Designing a minibinder against bacterial translation initiation factor IF-3

Target sequence: MSKHIRVNEQIRAKEVRLIDADGNQAGIVSVREALELADQRELDLVEVSPEANPPVCKLLDFGKYKYQMSKKQAPSKKIDIKEIKIRPQIGIHDLELKVRNIRRFLDEGHKAKVVMFFRGREMARPELGLMVFERLTQMLPGKFNIEMKQKLEGNHITMVIGPSSK

Starting binder sequence: SLSPALREELRQELIAGFEEAARDEPGNPEYAEYYRAAREDPALLNRLVDMLLVVNEYRARRQ

Predicted structure:
């Protein structure tokens, strides 16, 4: 079963069973009618039961709904993005510790977001920080994917490393 | 894609920057190693040039 939830214009049925914002059943209505009601309430039309005939849709805030669904679907193991902070002046032994942690996170199925902050005069020599990222990727054992190459964001550089299925 | 002449200029700028860092902070053993590595490993130096281009191009666009 796909976890893709159809919202608003993504809904393919011509008619739906509508549950209004107060939880009351408004009956079977056209999707166009349901969309108009959603717009009037500044809510989303969300297909909560696609297997029903007609599908069941509900007027609700989709962002809030997604947040609540993620809490109910907390499996025994979830994919996280683990943040690892590194300074440009990091010594080799501390870098080895960071690499071991990154490898562990990747083995657990998480992504690693490596963030380097530059302070003061460090911004004048970005190559010192870039060398650290180079050494990190050379030291990282096993298979991995660079999902986001080094990107400058204000006074810091970010790189995202993900696990490799191969 | 960068011209070969411009890539060579950036390579020399990187080597000079590492040399300057090692000279300015002689008590930091990592900087002397960075200077040696940049001089002795052309593939590493080219990868550093590629990373530097992304950073410099972004900064130039913000001016």
């Amino acid at each position: 079963m796909s976890k893709h939830i159809r919202v608003n214009e993504q809904i393919r049925a011509k008619e739906v069973r509508l549950i209004d914002a107060d939880g009351n059943q408004a009956g079977i209505v056209s999707v166009r009618e349901a969309l108009e009601l959603a717009d009037q309430r500044e809510l989303d039309l969300v297909e909560v039961s696609p297997e029903a005939n007609p599908p069941v849709c509900k007027l609700l805030d989709f962002g809030k709904y997604k947040y609540q669904m993620s809490k109910k679907q907390a499996p025994s193991k979830k994919i996280d993005i683990k943040e690892i902070k590194i300074r440009p002046q990091i010594g080799i032994h501390d870098l080895e510790l960071k690499v071991r942690n990154i490898r562990r996170f990747l083995d657990e199925g998480h992504k690693a977001k490596v963030v380097m902050f530059f302070r003061g005069r460090e911004m004048a020599r970005p190559e010192l920080g870039l060398m650290v990222f180079e050494r990190l990727t050379q030291m990282l054992p096993g298979k991995f994917n660079i999902e986001m190459k080094q990107k400058l964001e204000g006074n810091h550089i970010t790189m995202v490393i993900g696990p490799s299925s191969k | 894609s960068l011209s070969p002449a411009l890539r060579e200029e950036l390579r020399q700028e990187l080597i000079a920057g590492f040399e300057e860092a090692a000279r300015d902070e002689p008590g930091n053993p990592e900087y002397a190693e960075y200077y040696r590595a940049a001089r002795e490993d052309p593939a590493l130096l080219n990868r550093l040039v590629d990373m530097l281009l992304v950073v410099n191009e972004y900064r130039a666009r913000r001016q």

All structures and binding effects here are predicted by computation, and none is an experimental finding.

1. The starting binder is the first working design. This trial changes its leucine 44 to alanine and arginine 62 to aspartate. Leu44, in helix 3, rests on target Met131 and Glu134, while Arg62 has no stable partner. If these substitutions are made, binding is likely to be poorer. No reliable complex emerges, perhaps because alanine is too short to cover Met131, though either change could be responsible.

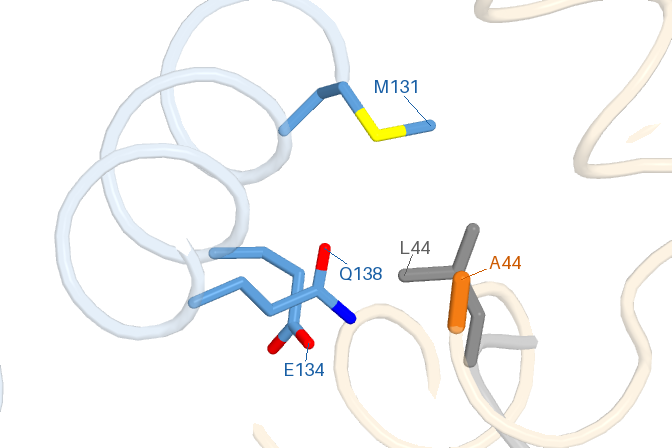
Leucine 44 to alanine, overlaid on the earlier pose near target Met131 and Glu134, with the old side chain gray, the new one orange and target residues blue. Here and below, any dashes link polar atoms that lie close in one sampled model; some don't hold up in repeat predictions, and the text doesn't count them.

2. In helix 2, tyrosine 31 to arginine is paired with glutamate 33 to arginine. Tyr31 touches target Leu128, and Glu33 forms a salt bridge with target Arg135. With both in place, the binder is predicted to underperform the working design. Its placement becomes uncertain, plausibly because Leu128 loses an aromatic neighbor and Arg135 now faces positive charge.

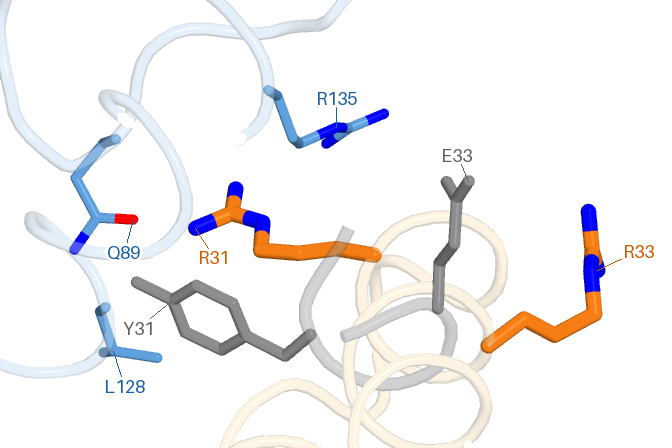
Tyrosine 31 and glutamate 33 to arginine, overlaid on the earlier pose near target Leu128 and Arg135.

3. The substitutions are phenylalanine 18 to leucine, aspartate 24 to alanine, leucine 48 to histidine and valine 55 to isoleucine. Phe18 contacts target Glu127, Leu128 and Met131, and Asp24 pairs with target Arg125. Leu48 covers target Leu130 and Met131, and Val55 meets target Leu152. Modeling suggests that the set loosens binding. No dependable pose is found, and a polar histidine against greasy side chains is one of several possible causes.

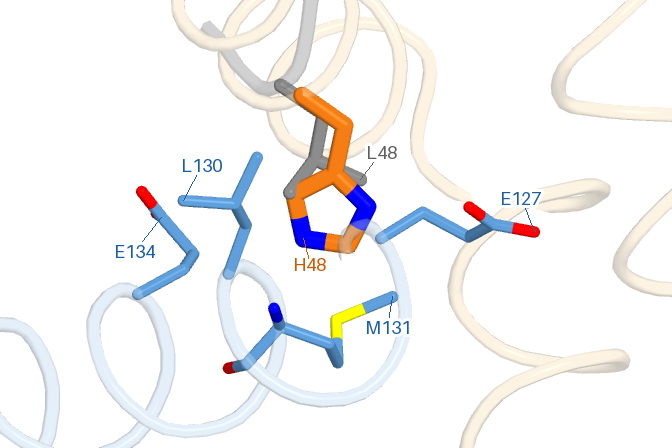
Leucine 48 to histidine, overlaid on the earlier pose near target Leu130 and Met131.

4. Next come asparagine 28 to arginine and glutamate 57 to glycine. Asn28, in a loop, grazes target Gln89, and Glu57 makes no lasting contact. If both are made, binding is likely to be better, and this variant becomes the working design. Arg28 lies against Gln89 and hydrogen bonds to its backbone, while Gly57 touches nothing. The binder shifts, bringing its Tyr58 to target Pro126 and its Arg61 to target Met123 and Gly154, but breaking its Glu30 salt bridge with target Arg135. Arginine's reach may help, although the substitutions are not tested apart.

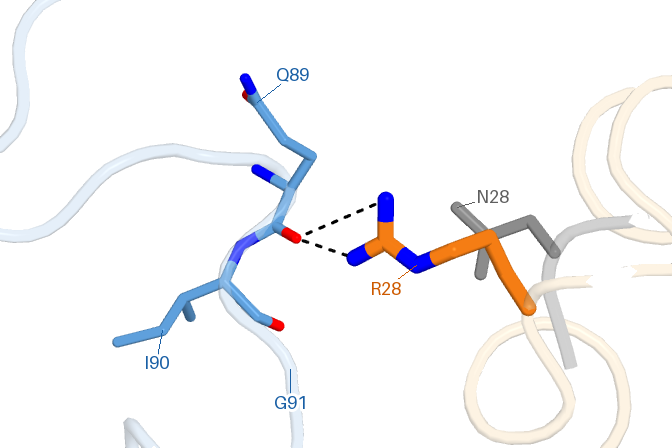
Asparagine 28 to arginine, with target Gln89, Ile90 and Gly91.

5. This trial combines leucine 14 to isoleucine with tyrosine 58 to tryptophan. Leu14, in helix 1, touches target Glu127, and Tyr58, in helix 3, touches target Pro126. With these in place, the binder is predicted to outperform the working design, and both are kept. Ile14 retains Glu127, and Trp58 settles on target Leu152. The larger ring may bury more nonpolar surface, offsetting the loss of binder Arg61's contacts and of a salt bridge from binder Arg62 to Glu127.

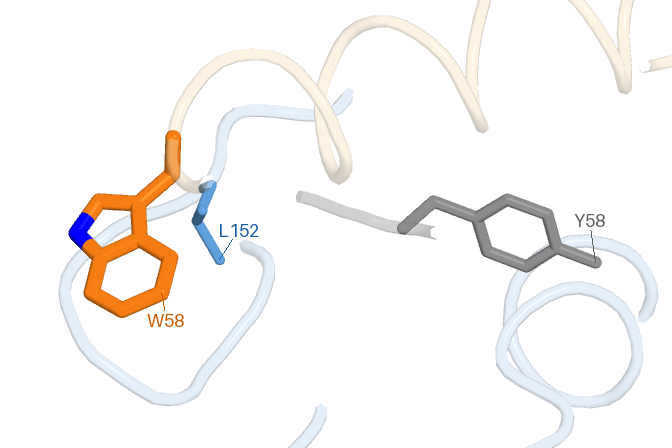
Tyrosine 58 to tryptophan beside target Leu152, with the old binder overlaid on the new pose.

6. Alanine 21 to lysine accompanies tyrosine 34 to arginine. Ala21 sits against target Arg125 and Leu128. Tyr34, in helix 2, covers target Leu128, Met131 and Arg135 and hydrogen bonds to the last. Modeling suggests that the pair greatly loosens binding. The complex is left unresolved, probably because both changes put positive charge near target arginines and on a partly hydrophobic surface.

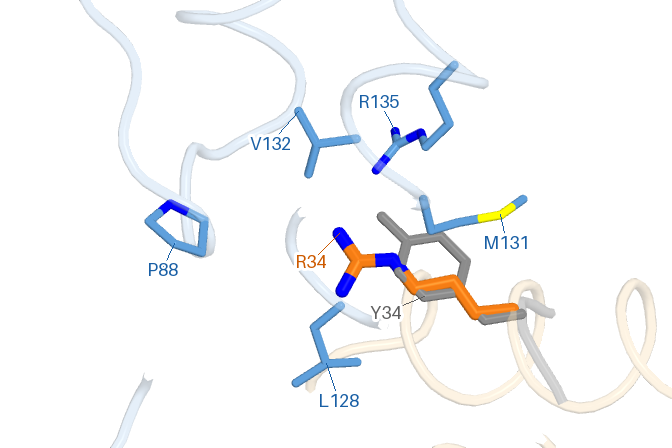
Tyrosine 34 to arginine, overlaid on the earlier pose near target Leu128, Met131 and Arg135.

7. The sole substitution is leucine 44 to isoleucine, where the binder meets target Met131 and Glu134. If it is made, binding is likely to be poorer. Ile44 keeps both partners, but binder Glu20 no longer rests on target Arg125, nor binder Tyr34 on target Leu128. Branching nearer the backbone may subtly alter how the helices sit.

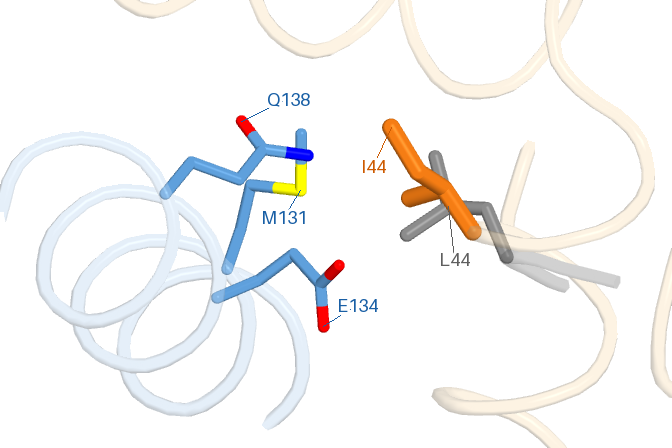
Leucine 44 to isoleucine, with target Met131, Glu134 and Gln138.

8. Here tyrosine 31 to tryptophan joins leucine 44 to phenylalanine. The old residues lie on target Leu128 and on target Met131 and Glu134, respectively. With both in place, the binder is predicted to fall far short of the working design. It finds no convincing position, and either larger ring could crowd the interface. Since smaller and differently branched residues also fare poorly, position 44 seems to suit leucine's particular shape.

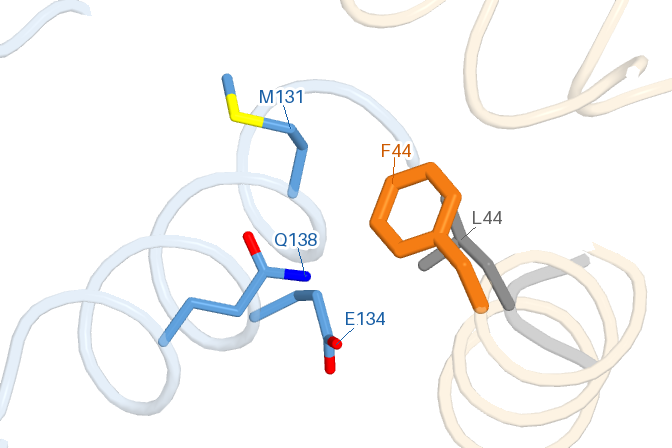
Leucine 44 to phenylalanine, with target Met131, Glu134 and Gln138.

9. This trial makes only glutamate 30 to arginine. Glu30, in helix 2, now just brushes target Arg135. The modeled complex suggests that the substitution greatly loosens binding. Arg30 reaches target Ile90 and hydrogen bonds to its backbone, but binder Tyr34 stops leaning on Arg135. Reversing the charge near Arg135 may cost more than the new bond returns.

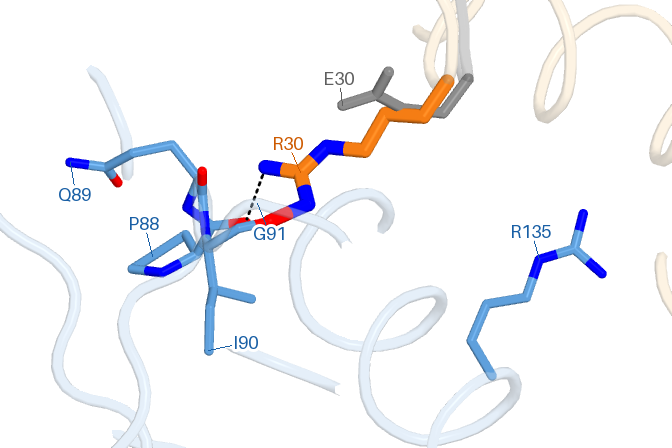
Glutamate 30 to arginine, with target Gln89, Ile90 and Arg135.

10. The substitutions are tyrosine 34 to leucine and arginine 47 to serine. Tyr34 spans target Leu128, Met131 and Arg135, and Arg47, in helix 3, forms a salt bridge with target Glu134. If both are made, binding is likely to be much poorer. No trustworthy arrangement results. Leucine offers less surface than a ring and serine cannot form a salt bridge, so either may be at fault.

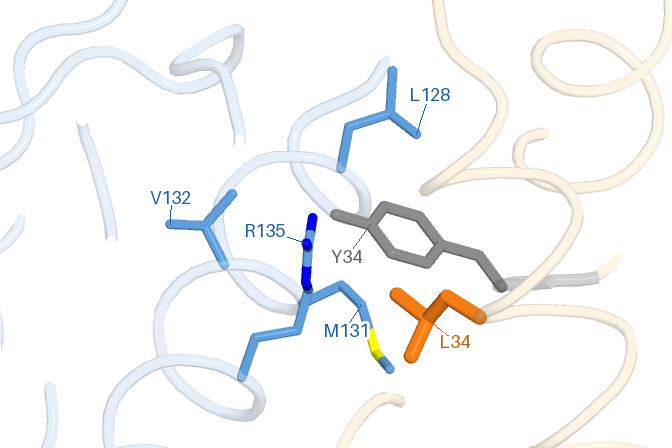
Tyrosine 34 to leucine, overlaid on the earlier pose near target Leu128, Met131 and Arg135.

11. This trial makes isoleucine 14 to leucine, alanine 32 to glutamate, leucine 48 to methionine and leucine 52 to tyrosine. Ile14 touches target Glu127, and Ala32 has no regular partner. Leu48 and Leu52 share target Leu130 and also reach target Met131 and Pro126, respectively. With these in place, the binder is predicted to underperform the working design badly. The pose is uncertain, possibly because the longer side chains fit poorly around Leu130.

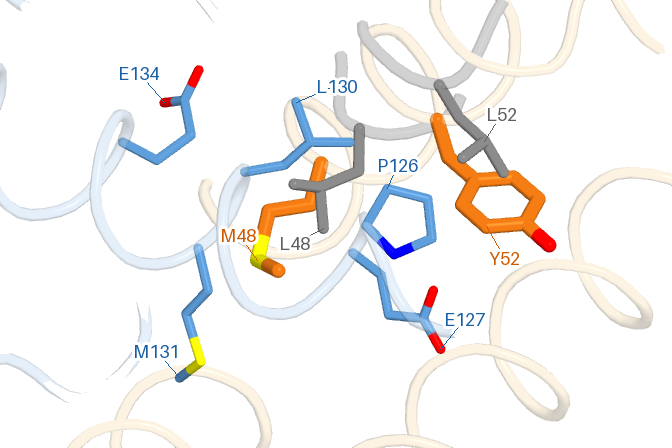
Leucine 48 to methionine and leucine 52 to tyrosine, with target Pro126, Leu130 and Met131.

12. Glutamate 25 to valine is combined with tyrosine 34 to phenylalanine. Glu25 is a loop residue without a consistent contact, while Tyr34 covers target Leu128 and Met131 and hydrogen bonds to target Arg135. Modeling suggests that the pair sharply loosens binding, and no reliable complex forms. Phenylalanine lacks a polar ring group and valine may disturb the loop, but the trial cannot separate these effects.

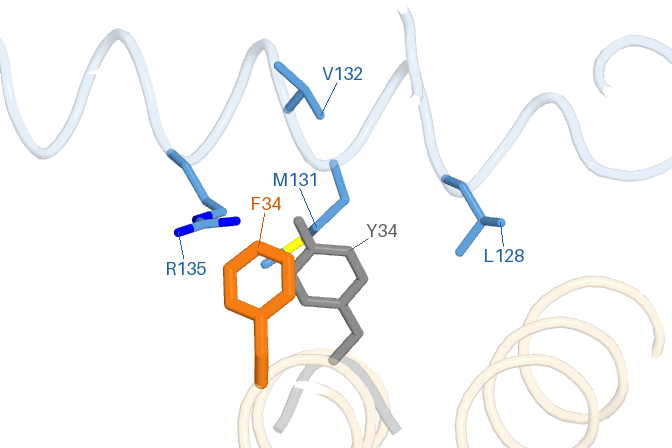
Tyrosine 34 to phenylalanine, overlaid on the earlier pose near target Leu128, Met131 and Arg135.

13. The changes are glutamate 25 to aspartate, arginine 47 to glutamate, leucine 48 to phenylalanine and tryptophan 58 to valine. Glu25 has no fixed partner, while Arg47 pairs with target Glu134, Leu48 covers target Leu130 and Met131, and Trp58 rests on target Leu152. If all are made, binding is likely to be far poorer. The binder cannot be placed with confidence. Repulsion from Glu134, crowding at Leu130 and lost coverage of Leu152 could each contribute.

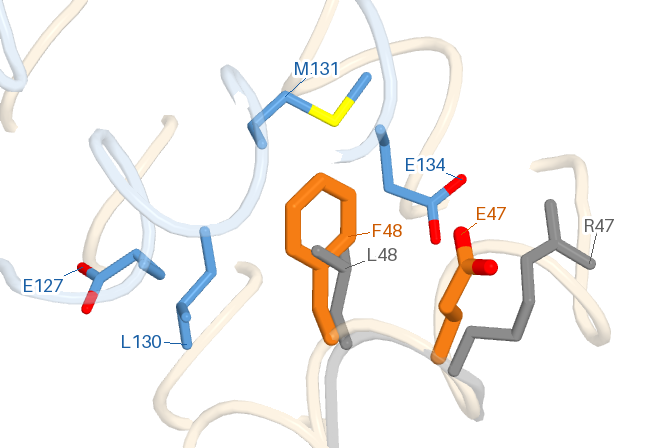
Leucine 48 to phenylalanine and arginine 47 to glutamate, overlaid on the earlier pose near target Leu130, Met131 and Glu134.

14. Glutamate 20 to tyrosine comes with arginine 47 to lysine. The old residues form salt bridges with target Arg125 and Glu134, respectively. With both in place, the binder is predicted to underperform the working design. Lys47 preserves its bridge, but Tyr20 only skims Arg125, which also loses binder Ala21 and Asp24. This points to the Arg125 site as the likelier cause, without clearing lysine.

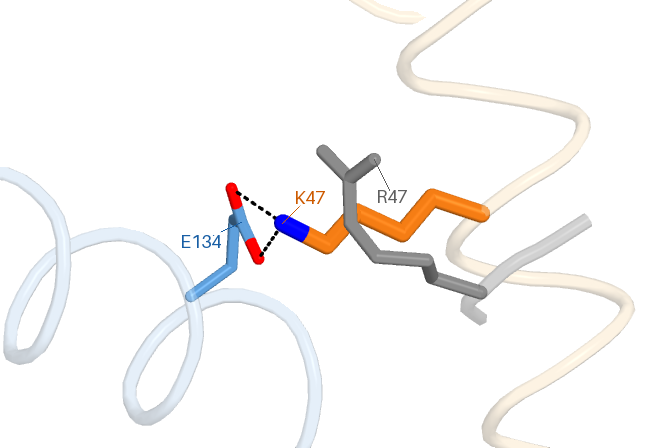
Arginine 47 to lysine, with target Glu134.

15. This trial pairs glutamate 20 to lysine with aspartate 24 to glutamate. Both old residues, in helix 1, form salt bridges with target Arg125. The modeled complex suggests that binding is essentially unchanged, and the working design stays. Lys20 makes no lasting contact, Glu24 hardly reaches Arg125, and binder Ala21 parts from it, but binder Glu25 takes up a salt bridge. Arg125 apparently accepts an acidic partner from more than one position.

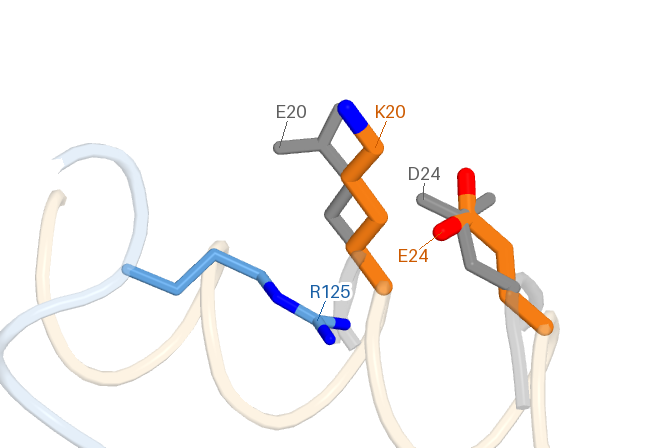
Glutamate 20 to lysine and aspartate 24 to glutamate, with target Arg125.

16. The single substitution is valine 54 to proline, in helix 3. Val54 lightly touches target Gln150 and Leu152. If it is made, binding is likely to be better, and the variant becomes the working design. Pro54 has no stable target contact, and proline usually strains a helix, so the contacts leave this gain unexplained.

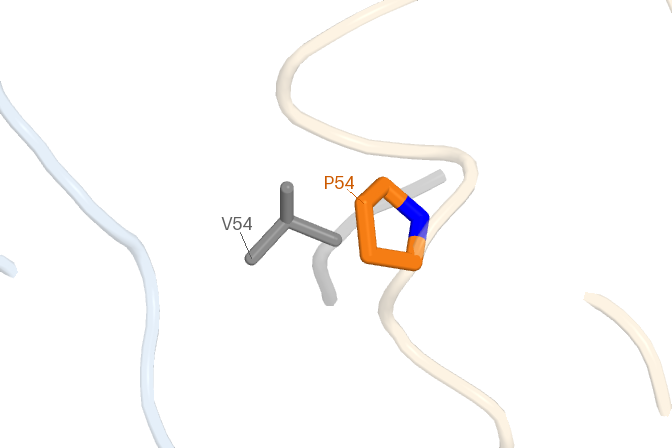
Valine 54 to proline, with the old binder overlaid on the new pose and no target residue close enough to draw.

17. Arginine 47 to glutamate is now paired with methionine 51 to isoleucine. Arg47 bridges to target Glu134, and Met51 lies across target Leu130 and Gln150. With both in place, the binder is predicted to trail the working design by a wide margin. No clear pose appears. Like charges would again meet at Glu134, and isoleucine may lack methionine's flexible reach.

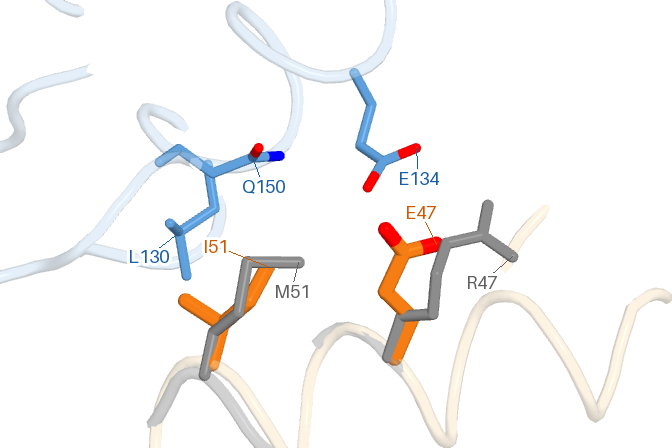
Methionine 51 to isoleucine and arginine 47 to glutamate, overlaid on the earlier pose near target Leu130, Glu134 and Gln150.

18. The substitutions are glutamate 13 to alanine, glutamate 20 to leucine, aspartate 24 to leucine and glutamate 30 to serine. Asp24 forms a salt bridge with target Arg125. Glu13 grazes target Glu127, Glu20 grazes Arg125, and Glu30 grazes target Ile90 and Arg135. Modeling suggests that the set greatly loosens binding. The complex becomes ill defined, perhaps because so much negative charge is removed near the target's arginines.

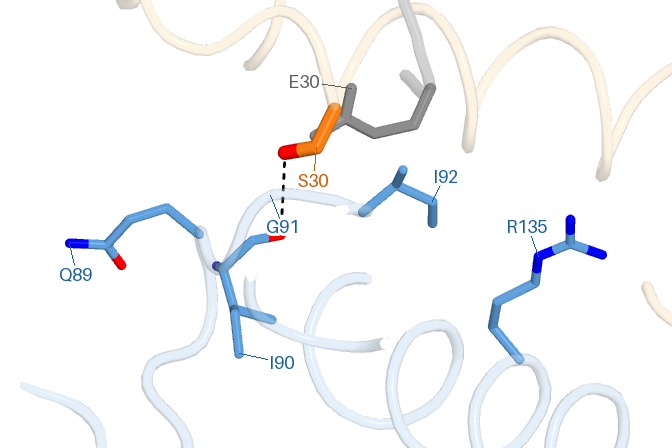
Glutamate 30 to serine, with target Ile90 and Arg135.

19. This trial makes aspartate 24 to glutamate, tyrosine 34 to tryptophan, asparagine 46 to aspartate and proline 54 to arginine. Asp24 pairs with target Arg125, Tyr34 covers target Leu128, Met131 and Arg135, and Asn46 and Pro54 have no regular partners. If all are made, binding is likely to be better, and all are kept. Glu24 holds the salt bridge, and Trp34 covers the same residues without tyrosine's hydrogen bond, so that bond seems dispensable. Asp46 stays clear of the target. Arg54 hydrogen bonds to target Gln150 and lies against target Lys149 despite their like charges. Binder Val55 gains target Lys151 and Ile157, and binder Trp58 gains target Phe118, while binder Ala21 leaves Arg125 and binder Arg28 stops resting on target Gln89. Broader packing along helix 3 may explain the gain, but no single substitution can be credited.

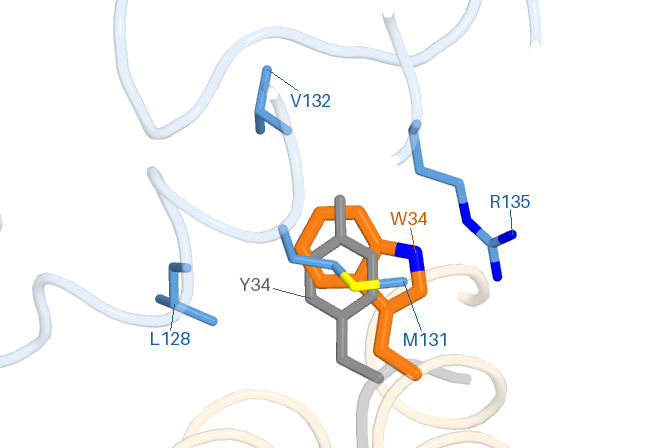
Tyrosine 34 to tryptophan, with target Leu128, Met131 and Arg135.

The design from trial 19 is the best overall, with a confidently modeled interface and predicted binding far better than that of the starting binder.

Final binder sequence: SLSPALREELRQEIIAGFEEAAREEPGRPEYAEWYRAAREDPALLDRLVDMLLRVNGWRARRQ

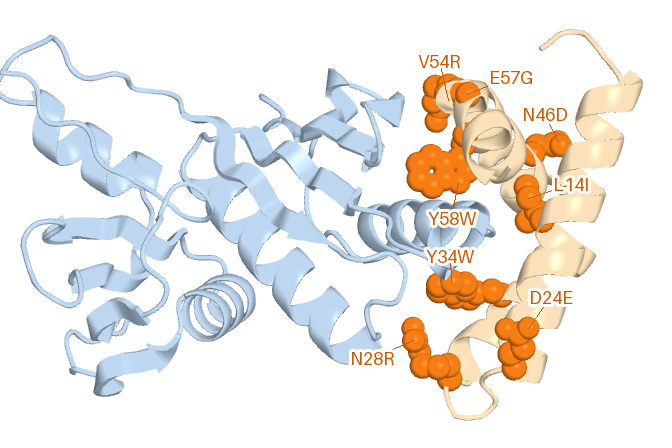
The final complex, with the target pale blue, the binder pale orange and side chains that differ from the start as orange spheres.

The predictions favor a hydrophobic center over target Leu128, Leu130 and Met131. The binder supplies aromatic rings at positions 18, 31 and 34, a small alanine at 21, leucines at 44, 48 and 52, and methionine at 51. Position 34 appears to want a large ring with a polar group, either tyrosine or tryptophan. Further along helix 3, Val55 and Trp58 extend the packing to target Leu152, Ile157 and Phe118.

Around this center, the predictions favor an acidic residue at or near binder position 24 for target Arg125, and a basic one at 47, with arginine the best supported, for target Glu134. Long hydrogen bond donors suit the edges, where binder Arg28 reaches the backbone of target Gln89 and Ile90, Arg54 reaches target Gln150, and Arg61 and Arg62 reach the backbone of target Gly154 and Ala124.

The predictions disfavor added positive charge near target Arg135, negative charge facing target Glu134, wholesale removal of the binder's acidic residues, and reshaping of its central leucines. Arginine at 30 and isoleucine at 44 are the clearest cases, since each is tested alone; the other preferences rest on combined substitutions or modeled contacts and are less certain.